Tuning a nanobody against a DUF2087 protein

The target is a DUF2087 domain-containing protein from Eubacteriales, and the sequence used here may be a single domain of it. The binder is a nanobody (VHH) of 126 residues. Every structure and every effect on binding comes from computer models, with nothing measured.

Target sequence: MDLKMELKNYLDNMGRLKIYPSKKKYKLLALMFLATKFEKGVIYTEKEVNEIIDNVHTFNDRCLIRRELFNNRFLGRTNDCSKYWLEETQPILRDFKIG

Starting nanobody: EVQLLESGGGLVQAGDSLRLSCAASGRISDNELFGWFRQAPGKEREFVAAILWSGNFTYYADSVKGRFTISRDNAKNTVYLQMNSLKPEDTAIYYCAARDIAHPYRVDDPNLYEYWGQGTQVTVSS

Co-folded model of the target and the binder:
Amino acid sequence: MDLKMELKNYLDNMGRLKIYPSKKKYKLLALMFLATKFEKGVIYTEKEVNEIIDNVHTFNDRCLIRRELFNNRFLGRTNDCSKYWLEETQPILRDFKIG
Amino acid sequence: EVQLLESGGGLVQAGDSLRLSCAASGRISDNELFGWFRQAPGKEREFVAAILWSGNFTYYADSVKGRFTISRDNAKNTVYLQMNSLKPEDTAIYYCAARDIAHPYRVDDPNLYEYWGQGTQVTVSS
Repeated sequence: MDLKMELKNYLDNMGRLKIYPSKKKYKLLALMFLATKFEKGVIYTEKEVNEIIDNVHTFNDRCLIRRELFNNRFLGRTNDCSKYWLEETQPILRDFKIG
Repeated sequence: EVQLLESGGGLVQAGDSLRLSCAASGRISDNELFGWFRQAPGKEREFVAAILWSGNFTYYADSVKGRFTISRDNAKNTVYLQMNSLKPEDTAIYYCAARDIAHPYRVDDPNLYEYWGQGTQVTVSS
């Protein structure tokens, strides 16, 4: 699956997310694309997660994106939100029963 | 200021299971990362698995994924490596390592770990 092609109407010329999609399918595809900006086997601070997110979207809402990545199980975190990581098993569209 | 002592190594047959323990003494930070590494004769020390002391983070080398499980018991200040379906290729000295994380951290790089145990020998015969 070519995430950039599926998201072409949601990305700017630099490949950054210019709007957070409202439809569930495209919302999940956007999160899948954003998750590719993180590396497995790396532990990040919240500040570092925010810096990565800031560099890949244009609508100035890092808190929304970070929360959506965590809630949809792309990222894990400690209870105090001091550390984040890319979950080993990444969600796919099938996991969300999109029709 | 963390001291690490591995135990549980030994001689086993291919296909057997073995459980290694890493007892930590001293104060363990909630930000502490523990890793298991191994070194076979004539080879470089290689990453096996890592676990964060607080939270649900674990990470495995591809060569052991599905066979080995890293876990922790915070009450006993101990990290475990459950090794199932052992192969002769798993023969090595196994080391426990730790580091308090302050920055983005590549968990499979042995040079970034601050504290090391003395190692425990695991030998798997065919």

The site is mostly loop, comprising the target's E39 to T45, T78, K83 and E88, along with E48 in a helix and W85 in a strand. Numbering runs sequentially along each chain, without an antibody scheme. Mutations are always in the binder, and each mutant is compared with the baseline, the best design so far.

In the starting CDR3, P104 rests against the target's E48, while V107 packs on the target's G41 and I43 and shares a backbone hydrogen bond with G41. Take P to R at position 104 with V to I at position 107: better binder, worse binder, or equivalent? Worse, by prediction, so the baseline stays. The model cannot place this mutant reliably, which leaves no contacts to explain the loss or assign it to either mutation.

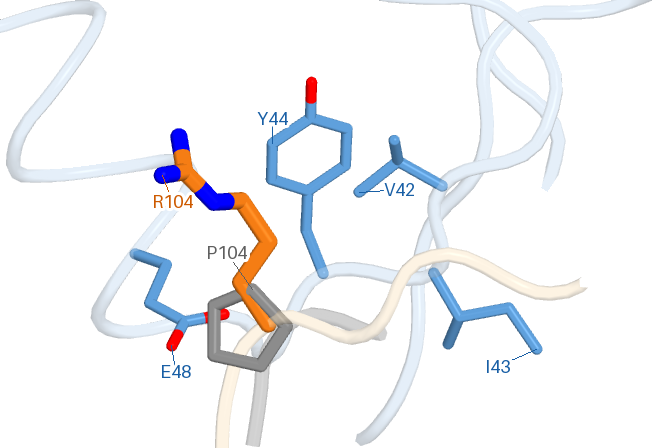
P to R at position 104 near the target's V42, I43, Y44 and E48, with the old side chain gray, the new one orange and target residues blue. Only one of the repeated predictions is pictured each time, with dashes for its possible hydrogen bonds; only those that persist from model to model count as bonds in the text.

N31 in CDR1 only grazes the target's S82 and K83, and P104 still leans on its E48. Is there any binding penalty from N to I at position 31 with P to K at position 104? None; the prediction is a large bonus, and this becomes the baseline. K104 packs on the target's Y44 and E48 and makes a backbone hydrogen bond to E48, while I31 has no lasting contact. The binder's E32 gains a salt bridge with the target's K83, and V107 stops packing on I43. A long, positive side chain plausibly suits the acidic E48, though the two mutations share the credit.

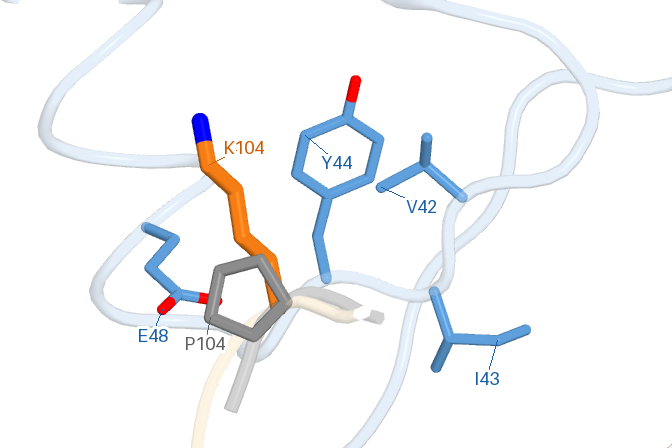
P to K at position 104, with the target's V42, I43, Y44 and E48.

Y105 in CDR3 holds the target's I43 through a hydrogen bond between backbones. Does the mutant with Y to H at position 105 retain less affinity than the baseline? No, it is predicted to retain about the same, and the baseline stands. H105 makes the same bond, as expected for a contact that needs no side-chain atoms.

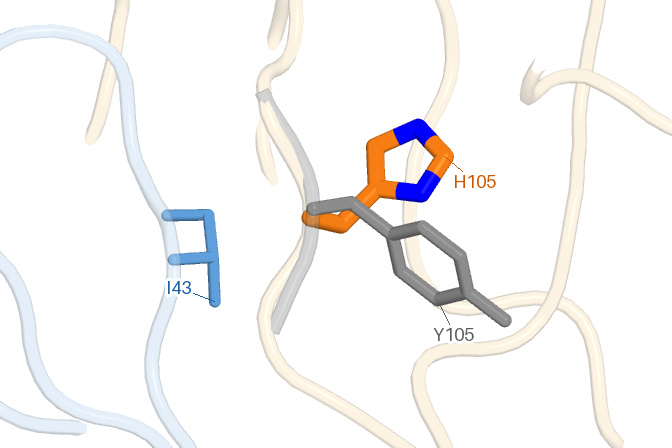
Y to H at position 105, beside the target's I43.

In CDR3, I101 packs on the target's I43 and K83, and H103 brushes its I43, T45 and E48. Does I to V at position 101 with H to R at position 103 raise, lower or preserve binding? It raises predicted binding, and both mutations are carried forward. V101 keeps the packing and adds a backbone hydrogen bond to K83, the binder's L52 gains packing on I43, and R103 stays peripheral. The smaller valine may let the loop settle closer, or arginine may favor the nearby E48; this pair cannot separate the two.

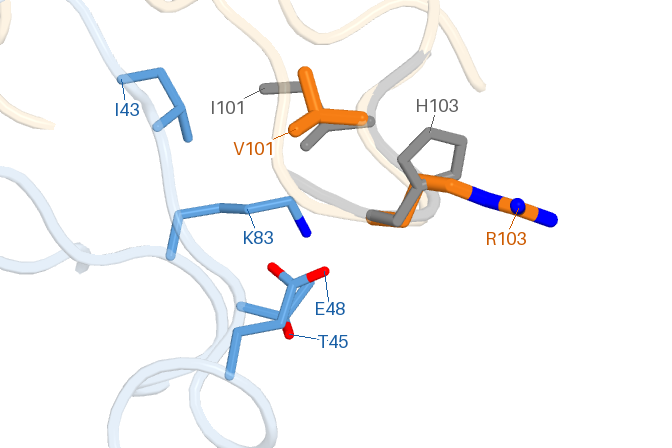
I to V at position 101 and H to R at position 103, with the target's I43, T45, E48 and K83.

L52 in CDR2 lies against the target's hydrophobic I43 and W85. Is L to Y at position 52 better, worse or equivalent? Far worse in the model, and it is discarded. No dependable bound arrangement emerges, so any reason is tentative, but a bulky ring may not fit where leucine does.

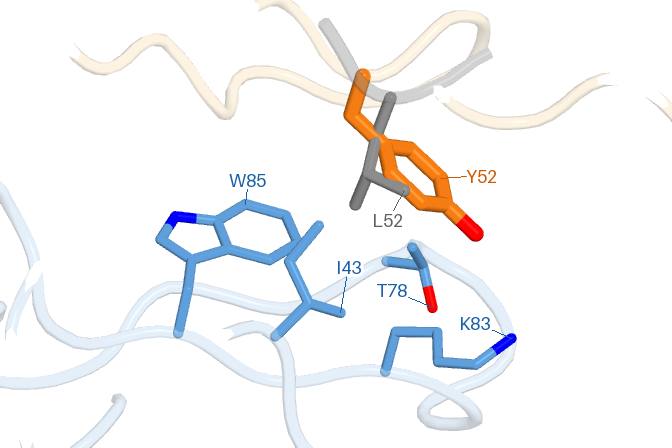
L to Y at position 52, with the target's I43, T78, K83 and W85.

G55 in CDR2 skims the target's T78 and W85, while V101 has its packing on I43 and K83 and its bond to K83. Is there a penalty for G to N at position 55 with V to I at position 101? Yes, a large predicted one, so the baseline holds. N55 packs on W85, and the binder's Y105 and V107 pack on I43, but I101 loses steady contact. Isoleucine did make contact in earlier designs, so the loss of glycine's flexibility could also be responsible.

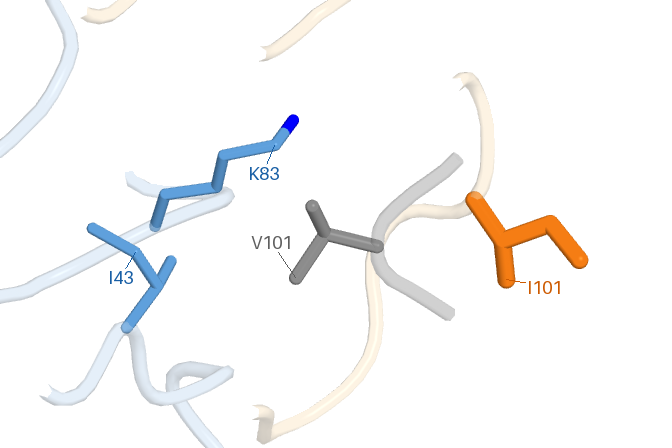
V to I at position 101, with the target's I43 and K83.

K104 now packs on the target's V42, Y44 and E48, with its backbone bond to E48. Does K to F at position 104 leave less affinity than the baseline has? Yes, far less is predicted, and lysine stays. F104 merely brushes I43 and E48, and the binder's V101 loses its hold on I43 and K83. New packing by the binder's E32 and L52 on K83, and by V107 on I43, does not compensate. The rigid, uncharged ring seems to unseat CDR3.

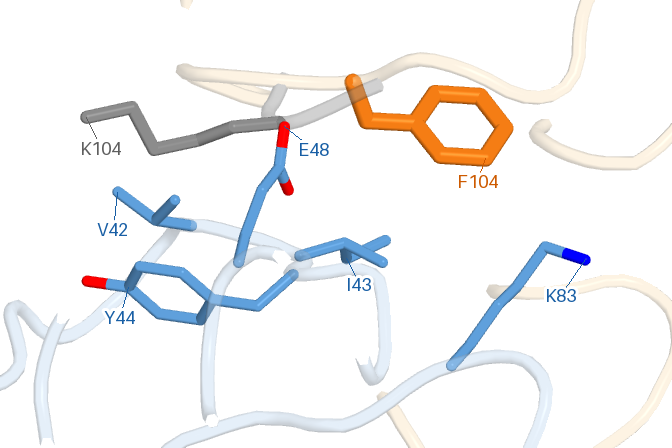
K to F at position 104, with the target's V42, I43, Y44, E48 and K83.

Starting from the same lysine contacts, does K to M at position 104 raise, lower or preserve binding? It lowers computed binding sharply and is dropped. M104 reproduces the packing and the backbone bond, so contacts do not explain the result. Methionine resembles lysine in shape but is neutral, which suggests that positive charge near the target's E48 matters even without a salt bridge. Charge is no guarantee, since arginine here fared worse when paired with a mutation at 107.

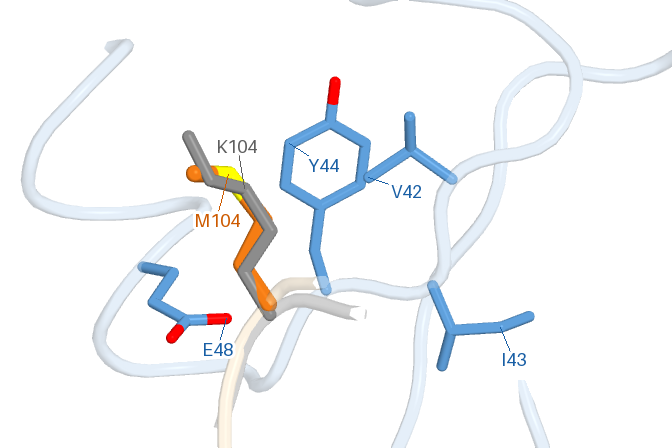
K to M at position 104, with the target's V42, I43, Y44 and E48.

Two places along from K104 and its contacts with the target's V42, Y44 and E48, R106 forms a salt bridge with the target's E39 and packs on V42. Is K to L at position 104 with R to W at position 106 better, worse or equivalent? Much worse by prediction, and neither is kept. The model finds no convincing way to dock it. Removing two positive charges that face glutamates is a plausible cause, though their shares are unknown.

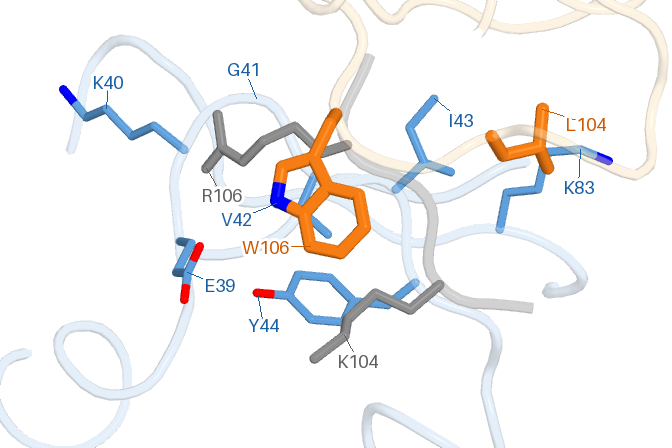
K to L at position 104 and R to W at position 106, with the target's E39 to Y44 and K83.

L52 packs on the target's I43 and W85, and R103 lightly touches its I43, T45 and E48. Any penalty from L to F at position 52 with R to H at position 103? Yes, the modelled penalty is heavy, and the baseline remains. F52 keeps I43 but trades W85 for T78 and K83, while H103 stays marginal. The binder's K104 stops packing on E48, and V107 gains I43. A displaced ring and a lost charge could both contribute.

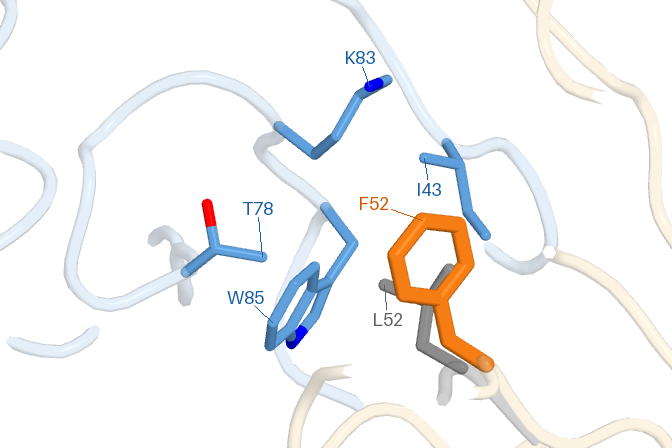
L to F at position 52, with the target's I43, T78, K83 and W85.

While L52 covers the target's I43 and W85, Y59 in CDR2 packs on its K40 and G41. Does L to I at position 52 with Y to D at position 59 leave less affinity? Yes, less is predicted, so both are dropped. I52 keeps leucine's partners, but D59 hardly reaches G41. The binder's E32 loses its salt bridge with K83, while V107 picks up I43. Aspartate may be too short to replace the ring, although isoleucine is not cleared.

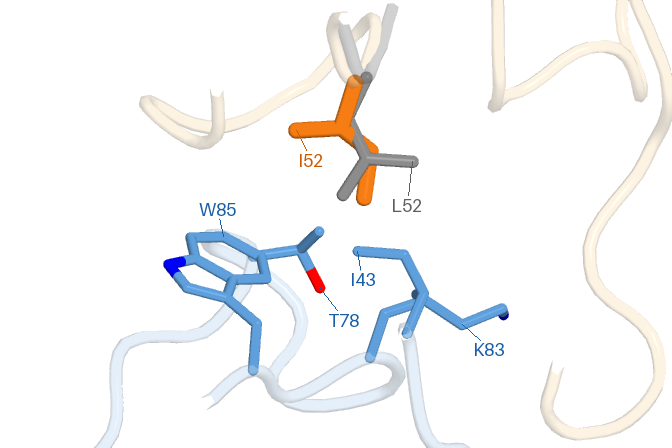
L to I at position 52, with the target's I43, T78, K83 and W85.

E32 in CDR1 makes its salt bridge with the target's K83, and Y59 rests on the target's K40 and G41. Does E to Q at position 32 with Y to H at position 59 raise, lower or preserve binding? It lowers predicted binding greatly, leaving the baseline in place. Q32 packs on K83 and hydrogen bonds to it, while H59 keeps G41, loses K40 and hydrogen bonds to the target's E88. The binder's L52 gains packing on K83, but V101 loses its bond there. Trading a charge pair for a neutral bond may be costly, though neither mutation is isolated.

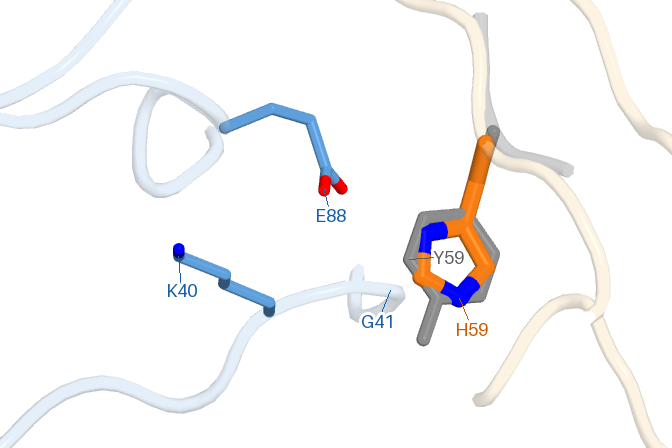
Y to H at position 59, with the target's K40, G41 and E88.

With tyrosine again on the target's K40 and G41, is Y to E at position 59 better, worse or equivalent? Worse in the prediction, so tyrosine stays. E59 keeps the packing and adds a salt bridge with K40, but it sits near the target's negative E88. The binder's framework K65 also comes close to the positive K40. These repulsions probably outweigh the new bridge.

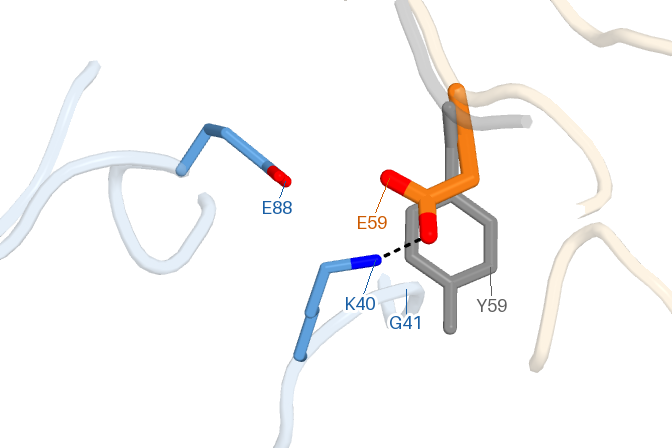
Y to E at position 59, with the target's K40, G41 and E88.

Y105 still meets the target's I43 backbone to backbone. Any penalty from Y to V at position 105? None; a bonus is predicted, and this mutant becomes the baseline. V105 keeps that bond, and the binder's V101 actually loses its bond to K83, so contacts do not account for the gain. Valine favors an extended backbone and may steady the pairing in a way that tyrosine and histidine do not.

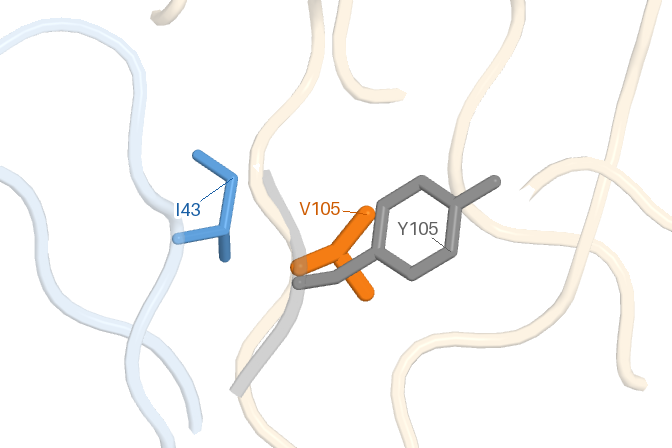
Y to V at position 105, beside the target's I43.

S54 in CDR2 just reaches the target's T78, and Y59 packs on its K40 and G41. Does S to R at position 54 with Y to K at position 59 leave less affinity? No, about the same is predicted, and the baseline is unchanged. R54 stays at the fringe, and K59 packs only on G41. The ring at 59 thus seems replaceable, perhaps because lysine suits the nearby E88, unless arginine masks a loss.

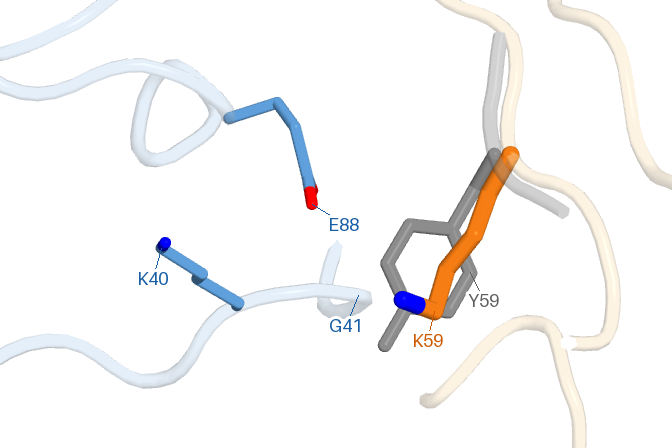
Y to K at position 59, with the target's K40, G41 and E88.

L52 continues to span the target's I43 and W85. Does L to F at position 52, on its own, raise, lower or preserve binding? It lowers predicted binding, and leucine is retained. F52 again exchanges W85 for T78 and K83, and the binder's V101 regains its bond to K83 without rescuing the mutant. Together with the tyrosine result, this suggests that a ring fits poorly here.

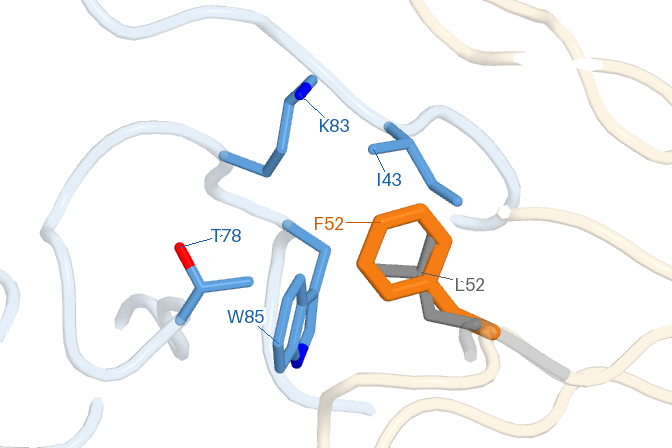
L to F at position 52, with the target's I43, T78, K83 and W85.

V105 and V107 bond backbone to backbone with the target's I43 and G41 respectively, and V107 also packs on G41. Is V to P at position 105 with V to S at position 107 better, worse or equivalent? Far worse in the model, so both valines stay. P105 loses the bond and only grazes G41, V42 and I43, while S107 keeps its bond and adds another to G41's backbone. The binder's L52 slips from I43 to K83 and V101 loses both, despite new packing by L33 on I43 and F57 on G41. Proline has no backbone NH to donate and likely disrupts the pairing, though serine may contribute.

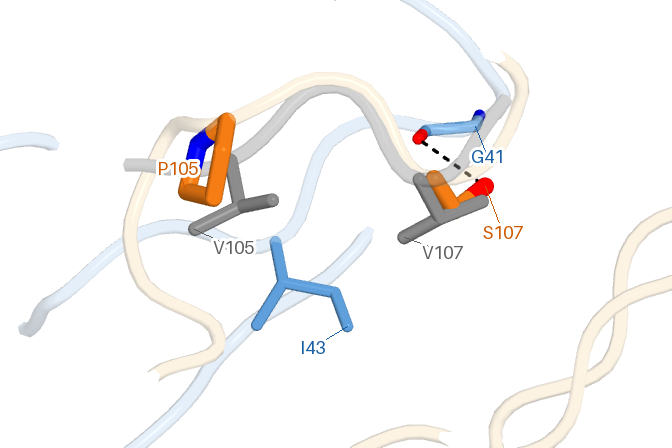
V to P at position 105 and V to S at position 107, with the target's G41 and I43.

The best design carries N to I at position 31, I to V at 101, H to R at 103, P to K at 104 and Y to V at 105. It is predicted to bind far better than the start, with a confidently modelled interface.

Final nanobody: EVQLLESGGGLVQAGDSLRLSCAASGRISDIELFGWFRQAPGKEREFVAAILWSGNFTYYADSVKGRFTISRDNAKNTVYLQMNSLKPEDTAIYYCAARDVARKVRVDDPNLYEYWGQGTQVTVSS

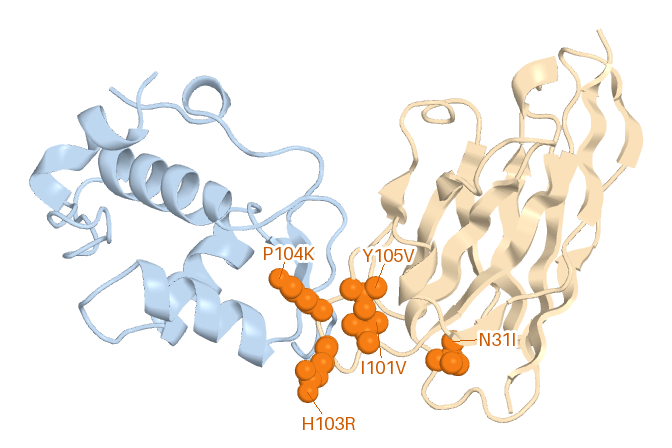
The whole final complex, with the target pale blue, the binder pale orange and side chains that differ from the start as orange spheres.

The predictions favor a CDR3 that pairs its backbone with the target's G41 and I43, using valines at 107 and 105, flanked by K104 toward the target's E48 and R106 toward its E39. The target's I43 and W85 suit hydrophobic cover from the binder's L52 and F57, the latter never varied, with compact V101 lying across I43 and K83. Around the edge, the models pair the binder's E32 with the target's K83, K65 with its E88, and Y59 with its K40 and G41. They disfavor rings at 52, neutral replacements for K104, acids at 59 and probably proline at 105. Extra contacts alone are a poor guide, since several mutants gain them while losing predicted affinity.